Fitting a minibinder to a DUF2384 domain-containing protein

The surface that this binder covers is made of several helices and the loops between them, with leucines, prolines and tryptophans set among charged side chains. It belongs to a DUF2384 domain-containing protein from Actinomycetes. All the structures and outcomes here are computational predictions, and none comes from an assay.

Target sequence: MTSEDLLRLLESHWTTVITGLDDDDLGQLARSLREMKEEAAAENPPGVARAVRRLRRTLSALPPDHPVSEELGGHRYASGTHELPSLTTIDAVIDVLGTPPPDPGELLRAARLRLLAAPALTEAEHAALHHGPDTPACLIGLRDPEHGIRYPRFQFKAGTAEPLPVVRRINELLRADRDPWGAADWWLGGNRWLGGVPADLLGIVPDDDLEHAAAELVGAF

Starting minibinder, 66 residues with three helices: DILEYFSDLGLELFAYFVVYVIKNNDDDDDDDDNEKLFKEFIEEYKDYLGELTIEALKKLYEKFFK

Structure prediction before any mutation:
Amino acid sequence: MTSEDLLRLLESHWTTVITGLDDDDLGQLARSLREMKEEAAAENPPGVARAVRRLRRTLSALPPDHPVSEELGGHRYASGTHELPSLTTIDAVIDVLGTPPPDPGELLRAARLRLLAAPALTEAEHAALHHGPDTPACLIGLRDPEHGIRYPRFQFKAGTAEPLPVVRRINELLRADRDPWGAADWWLGGNRWLGGVPADLLGIVPDDDLEHAAAELVGAF
Amino acid sequence: DILEYFSDLGLELFAYFVVYVIKNNDDDDDDDDNEKLFKEFIEEYKDYLGELTIEALKKLYEKFFK
């Protein structure tokens, strides 16, 4: 593991690092990073190595089961690595370490706002287009405290309030009737196996691929 | 890898939970308390979490703590 690799590891896990260290350890972490930047700018590999050792010592305050501790333990840091890290990478880590972590309430509020920003039918628009006595139980409706229920538009055939057949099947797998926000998050968030946002892939990838991704998630439970 | 199918929210909440465990277990170093802390975390936010998100968090807990 190079010093660049260590810095990228810290950047990837910044939330858990800054909340897993006390203020004194965070101060030491920040000082070590600033020292590393100065020594890298001076093109001084021994100085960078010293800063890396101080950084690792500060990170040893994290528990051994912490993601950073496991990655460091599983991929032994070879002594004698003298490559200089990128000044841009050092600055990126310094910047994220100054950002306070969001609490779960803030994460949930931000996720709901993101989901409500998707194109949607209002309750009135859905009522005007909907024929028949009942709204399908599989339909995702997101209650916005200020604007009432929003029905994400991806669910429907164009110009209608009729859900696409694949959307009905997937929403039943996800139990959208019990967790409309969780189901919406699955459709509108990133999906690594599909390589994109599931709602954006409707009509682009085979319906079977979308169903497979949903079934694999649910089958893991 | 099952993580490829998870949405971003479950992974973000779980990362926060890992930090919560670390901060609340430093006094005694008792791994048996991790399950208690996980249940308390879920209970504290259950009115804001739906079933799909809770099941994802439970699966992540089993993967990383068992």

Each mutant carries one swap in the binder and is compared with the incumbent, the best design so far, from which it is made.

Problem: Would Y16K, in the binder's first helix, be a gain or a loss for predicted binding?

Solution: A large loss. Y16 rests against the target's D103 and P104, whereas the lysine mutant cannot be placed on the target with confidence. A flat aromatic ring stacks well on proline, and a flexible, charged chain is probably a poor substitute, even with an aspartate nearby. The starting design remains the incumbent.

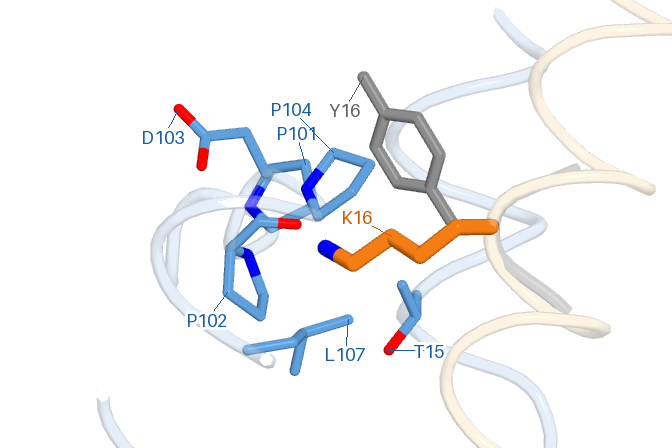
Y16K laid onto the earlier pose, with the old side chain in gray, the new one in orange and target residues, including D103 and P104, in blue. Only one of the repeated predictions is pictured each time, with dashes for its possible hydrogen bonds; the text counts only contacts that most of the models share.

Problem: Judge Y16F, at the same position: does predicted binding drop?

Solution: No, it holds about steady. Phenylalanine keeps the contact with the target's P104 and gives up D103. The pose shifts, bringing the binder's K23 against the target's G98 and the binder's K63 into a salt bridge with the target's D23. Set beside the lysine result, this suggests that tyrosine's ring matters more than its hydroxyl. The swap is not kept.

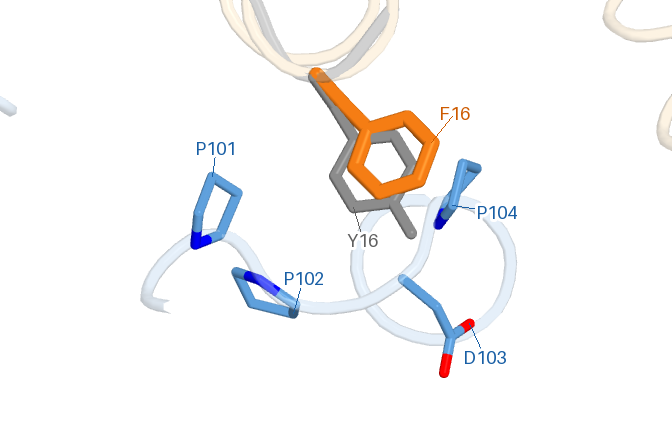
Y16F beside target residues P101 to P104, with the old binder laid onto the new pose.

Problem: Does L52Y, in the third helix, reduce the binder's modelled hold on the target?

Solution: Yes, the predicted hold is reduced. L52 nestles among the target's L174, D179, G182 and F221, and its backbone hydrogen bonds to D179. No reliable pose emerges with tyrosine. The site may suit a compact aliphatic group better than a long ring with a polar tip. Leucine stays.

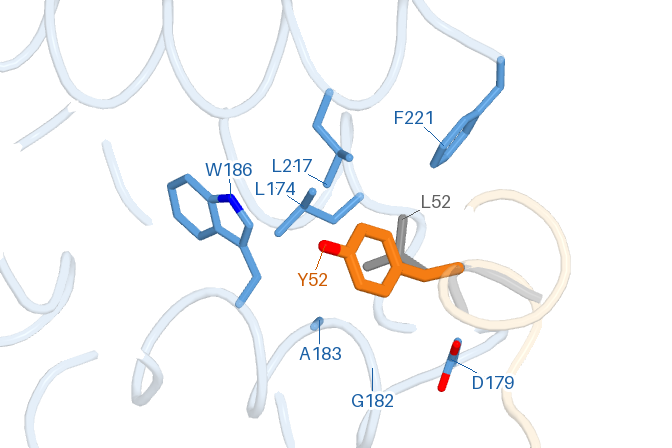
L52Y laid onto the earlier pose, among target residues including L174, D179, G182 and F221.

Problem: Is it fair to say that E4L, in the binder's opening loop, outperforms the incumbent in predicted binding?

Solution: No, the two are on par. Glutamate and leucine both lie against the target's R192 and W193 and form backbone-to-backbone hydrogen bonds with them. Such bonds need no particular side chain, which may be why removing the charge matters so little. The incumbent stands.

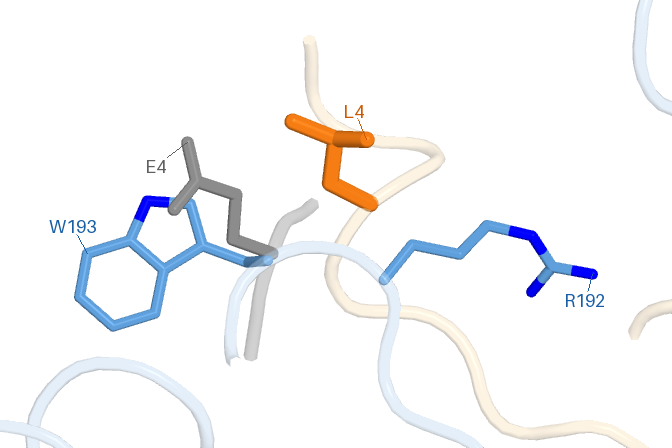
E4L next to the target's R192 and W193.

Problem: For E12F, in the first helix, which way does predicted binding move, if at all?

Solution: Sharply downward. E12 only grazes the target's L107, yet phenylalanine leaves the binder without a dependable pose. So faint a contact does not explain so large a loss, although the ring could be too bulky for the site. E12 is retained.

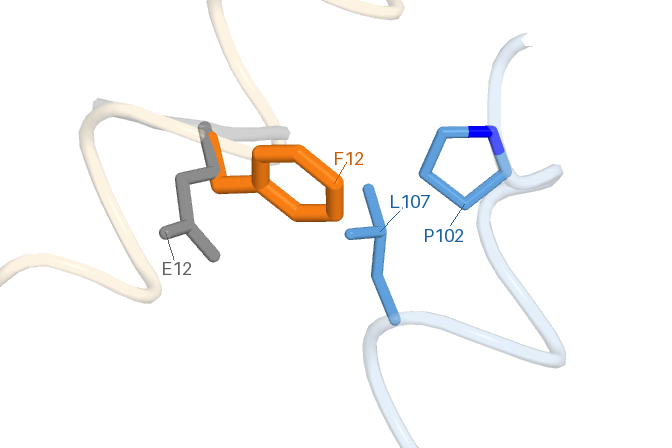
E12F laid onto the earlier pose, near the target's P102 and L107.

Problem: Would I22R, farther along the first helix, be a gain or a loss for modelled binding?

Solution: A large gain. Isoleucine makes no consistent contact with the target, while arginine hydrogen bonds to the backbone of the target's I18 and L21. Here a target helix gives way to a loop, a setting that often leaves carbonyl oxygens free, and arginine's long reach and hydrogen bond donors seem well matched to them. Elsewhere, the binder's D1 now meets the target's D65 and P67, and its L3 meets the target's T16, so the benefit may extend beyond one side chain. The I22R mutant becomes the incumbent.

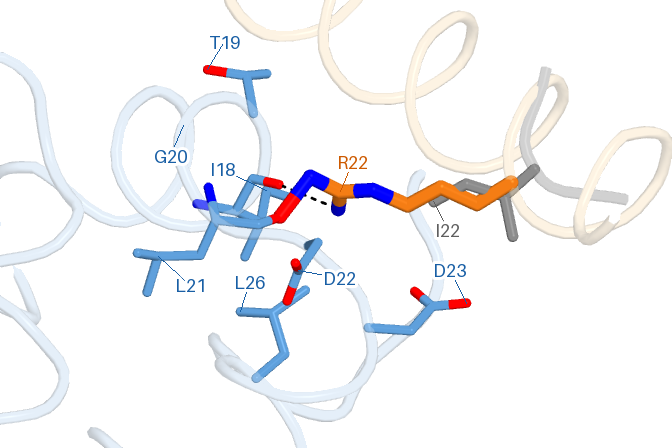
I22R near target residues I18 to D23 and L26, with the old binder laid onto the new pose.

Problem: Judge L9R, early in the first helix: does computed binding drop?

Solution: Yes, steeply. L9 sits against the target's L107, L108, A111 and D185, and arginine keeps only D185. The binder's Y16 picks up the target's W14 and L107, but its D1 loses the target's D65 and P67. The likely lesson is that a neighboring acid does not make a largely hydrophobic site a good home for a positive charge. The swap is discarded.

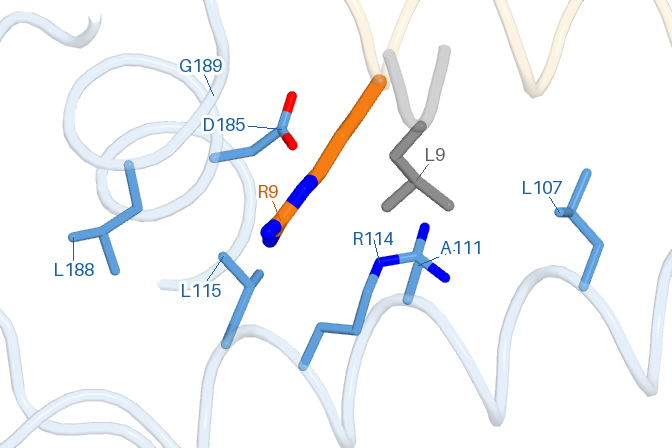
L9R among target residues including L107, A111 and D185.

Problem: Does D1Q, at the binder's amino terminus, loosen its expected grip?

Solution: Yes, the grip is predicted to weaken. D1 lies against the target's D65 and P67, which puts two negative charges close together. Glutamine removes that pairing, but only brushes the target's D65 and E70. The binder's L13 also parts from the target's L108, and its A15 from the target's I18. The lost packing appears to outweigh any relief from repulsion, and D1 stays.

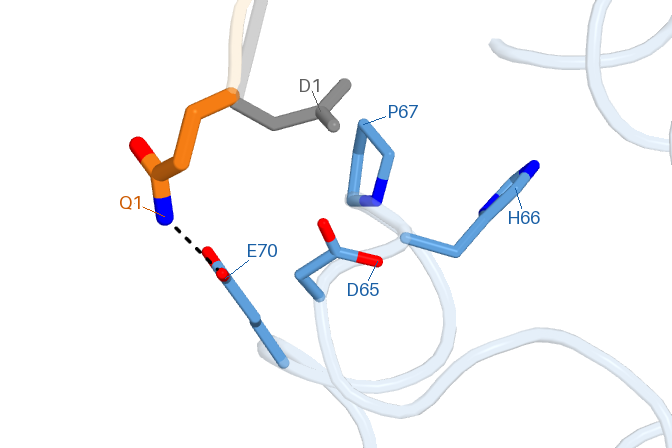
D1Q with the target's D65, H66, P67 and E70.

Problem: Is it fair to say that Y16W, in the first helix, outperforms the incumbent in modelled binding?

Solution: Yes, it does. In the incumbent, Y16 touches the target's P101, D103 and P104, and tryptophan keeps just the two prolines. With no new partner, the contacts alone do not account for the gain. A broader ring may cover the prolines more fully, which would fit the earlier tolerance of phenylalanine and the loss with lysine. The incumbent now carries I22R+Y16W.

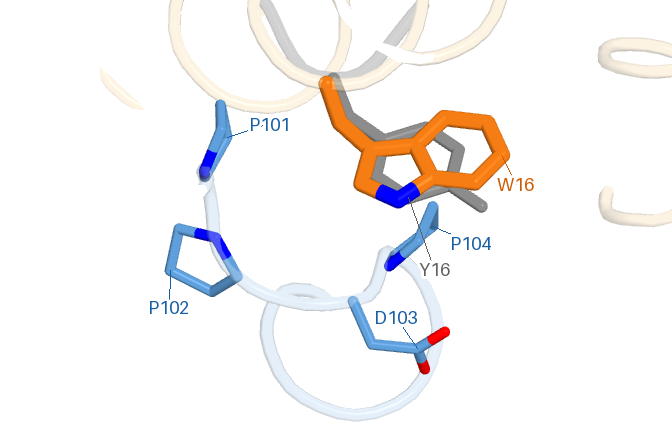
Y16W beside the target's P101, P102, D103 and P104.

Problem: For E12Q, in the first helix, what is the direction of any change in predicted binding?

Solution: There is no clear change. By now E12 lies against the target's W14, T15 and L107, and glutamine retains W14 and L107. The negative charge seems dispensable. Size or shape may matter more, given how phenylalanine fares here, although that swap is made in the starting design. The incumbent keeps E12.

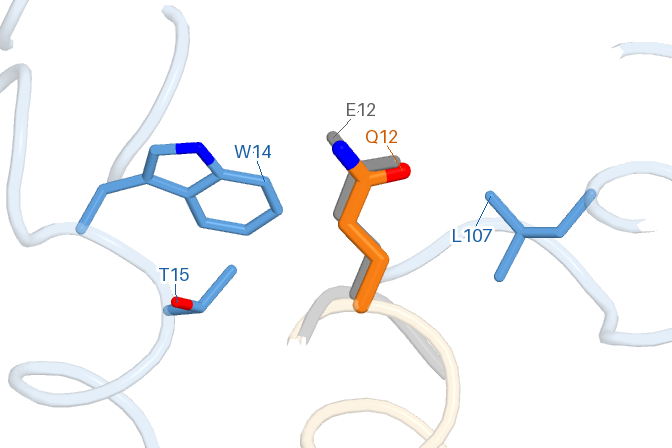
E12Q with the target's W14, T15 and L107.

Problem: Would L13I, also in the first helix, be a gain or a loss for computed binding?

Solution: A large loss. Leucine reaches the target's P104, L107 and L108, but isoleucine reaches only L108. The binder's D8 also loses its salt bridge to the target's R192. New hydrogen bonds from the binder's D8, L9 and W16 to the target's G190, D185 and P102, respectively, do not make up the difference. Isoleucine has the same atoms as leucine but branches closer to the backbone, so this site apparently selects for shape as well as hydrophobicity. L13 stays.

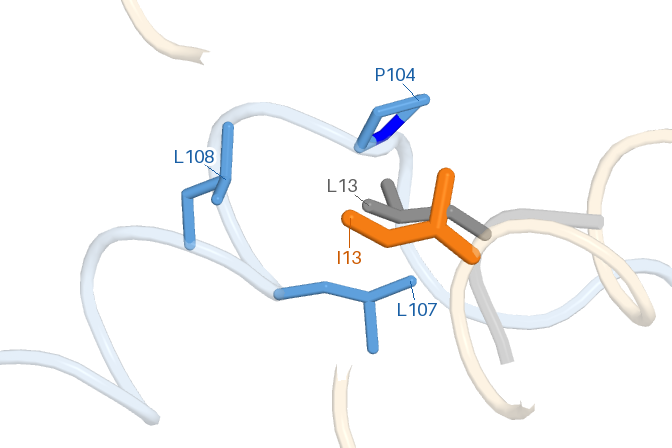
L13I with the target's P104, L107 and L108.

Problem: Judge G10Q, near the start of the first helix: does predicted binding drop?

Solution: No, it climbs. Glycine has no lasting target contact, and glutamine only skims the target's D185 and L217. Around it, the binder's Y48, E51 and L52 gain contacts with the target's L108, R178 and D179, respectively, while its I2, L9 and A56 lose theirs with the target's A220, L108 and F221. This exchange offers no clear explanation. Glutamine favors a helix more than glycine does, so it may steady the stretch carrying the binder's L9 and L13. The incumbent becomes I22R+Y16W+G10Q.

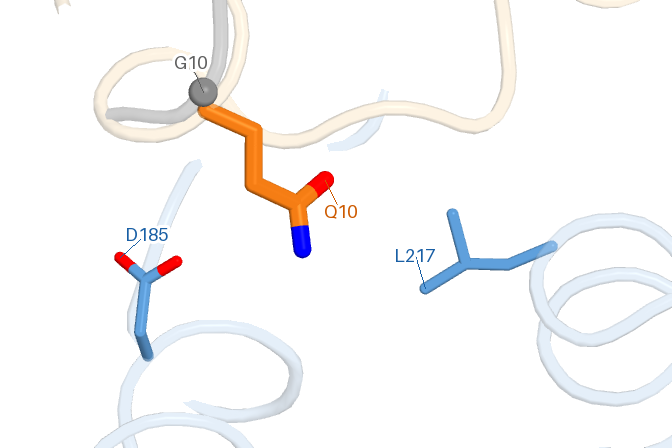
G10Q near the target's D185 and L217.

Problem: Does Y45G, in the second helix, weaken the binder's computed hold?

Solution: No, the predicted hold is about the same. Y45 leans on the target's P104 and L108, whereas glycine scarcely reaches L108. The binder's I2 gains the target's A220, and its S7 and D8 engage the target's G189. Meanwhile its D1 and L3 leave the target's P67, and L3 also leaves the target's T16. These adjustments may offset the missing ring, so a residue in contact need not be essential. The swap is not carried forward.

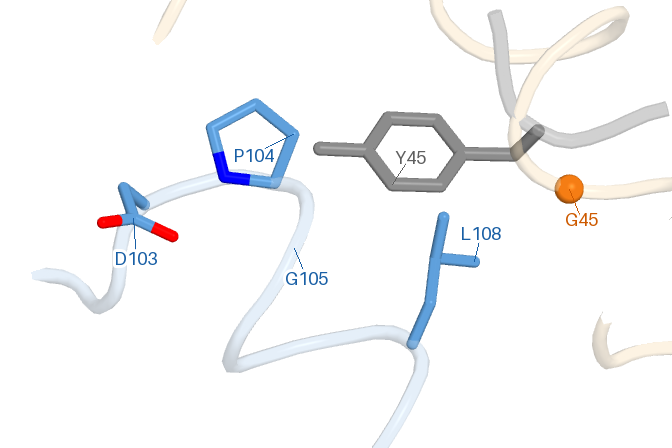
Y45G with the target's D103, P104, G105 and L108.

Problem: Is it fair to say that A56M, in the third helix, beats the incumbent in predicted binding?

Solution: No, they perform alike. Alanine hardly meets the target's L217, and the longer methionine settles against it. The extra contact brings no evident benefit, perhaps because holding a flexible side chain still has its own cost. A56 remains.

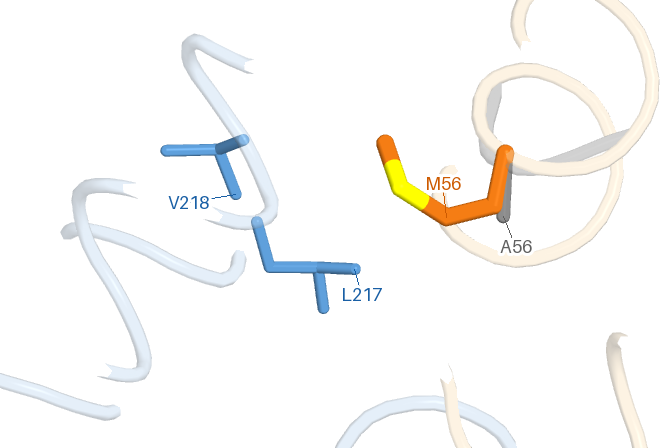
A56M beside the target's L217 and V218.

Problem: For F64R, late in the third helix, which way does modelled binding move, if at all?

Solution: Neither way to any clear degree. F64 rests on the target's T19. Arginine preserves that contact, touches the target's D22, hydrogen bonds to the backbone of its L21 and forms a salt bridge with its D23. Polar groups must shed water to pair up, which may cancel what these bonds offer. The incumbent is unchanged.

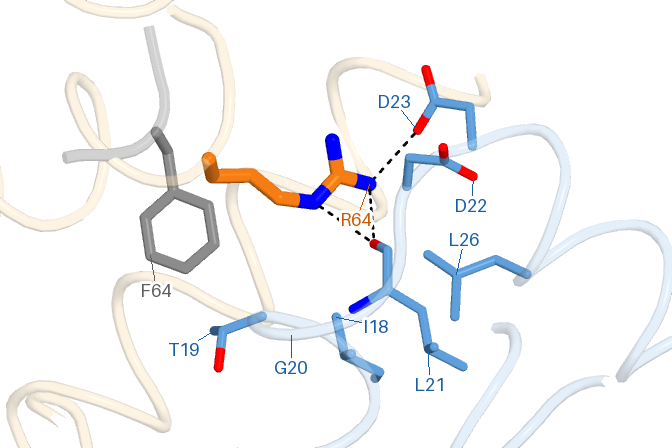
F64R near target residues including T19, L21, D22 and D23.

The best design overall is G10Q+Y16W+I22R. It is predicted to bind far better than the starting design, and its interface is modelled with confidence.

Final sequence: DILEYFSDLQLELFAWFVVYVRKNNDDDDDDDDNEKLFKEFIEEYKDYLGELTIEALKKLYEKFFK

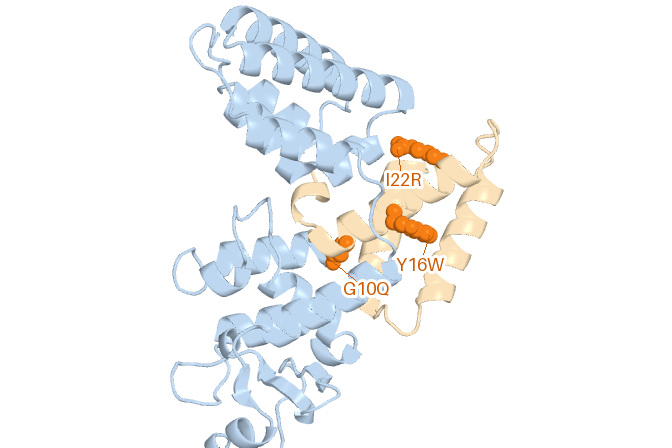
The whole final complex, with the target in pale blue, the binder in pale orange and the side chains of G10Q+Y16W+I22R as orange spheres.

The predictions favor a binder whose first helix lays nonpolar side chains across the target's P101, P104, L107, L108 and A111. That means leucine at binder positions 9 and 13, and an aromatic ring at 16, where tryptophan does best of those tried. They also favor arginine at 22 to reach the target backbone around I18 and L21, glutamine over glycine at 10, and aspartate over glutamine at 1. In the third helix, leucine at 52 suits the site formed by the target's L174, D179 and G182. The opening loop pairs with the backbone of the target's R192 and W193, whether binder position 4 holds glutamate or leucine.

The predictions argue against a positive charge at binder position 9 or 16, isoleucine at 13, and a bulky ring at 12 or 52, although 12 accepts either glutamate or glutamine. Positions 45, 56 and 64 tolerate the swaps tried, and the added contacts at the last two bring no predicted gain.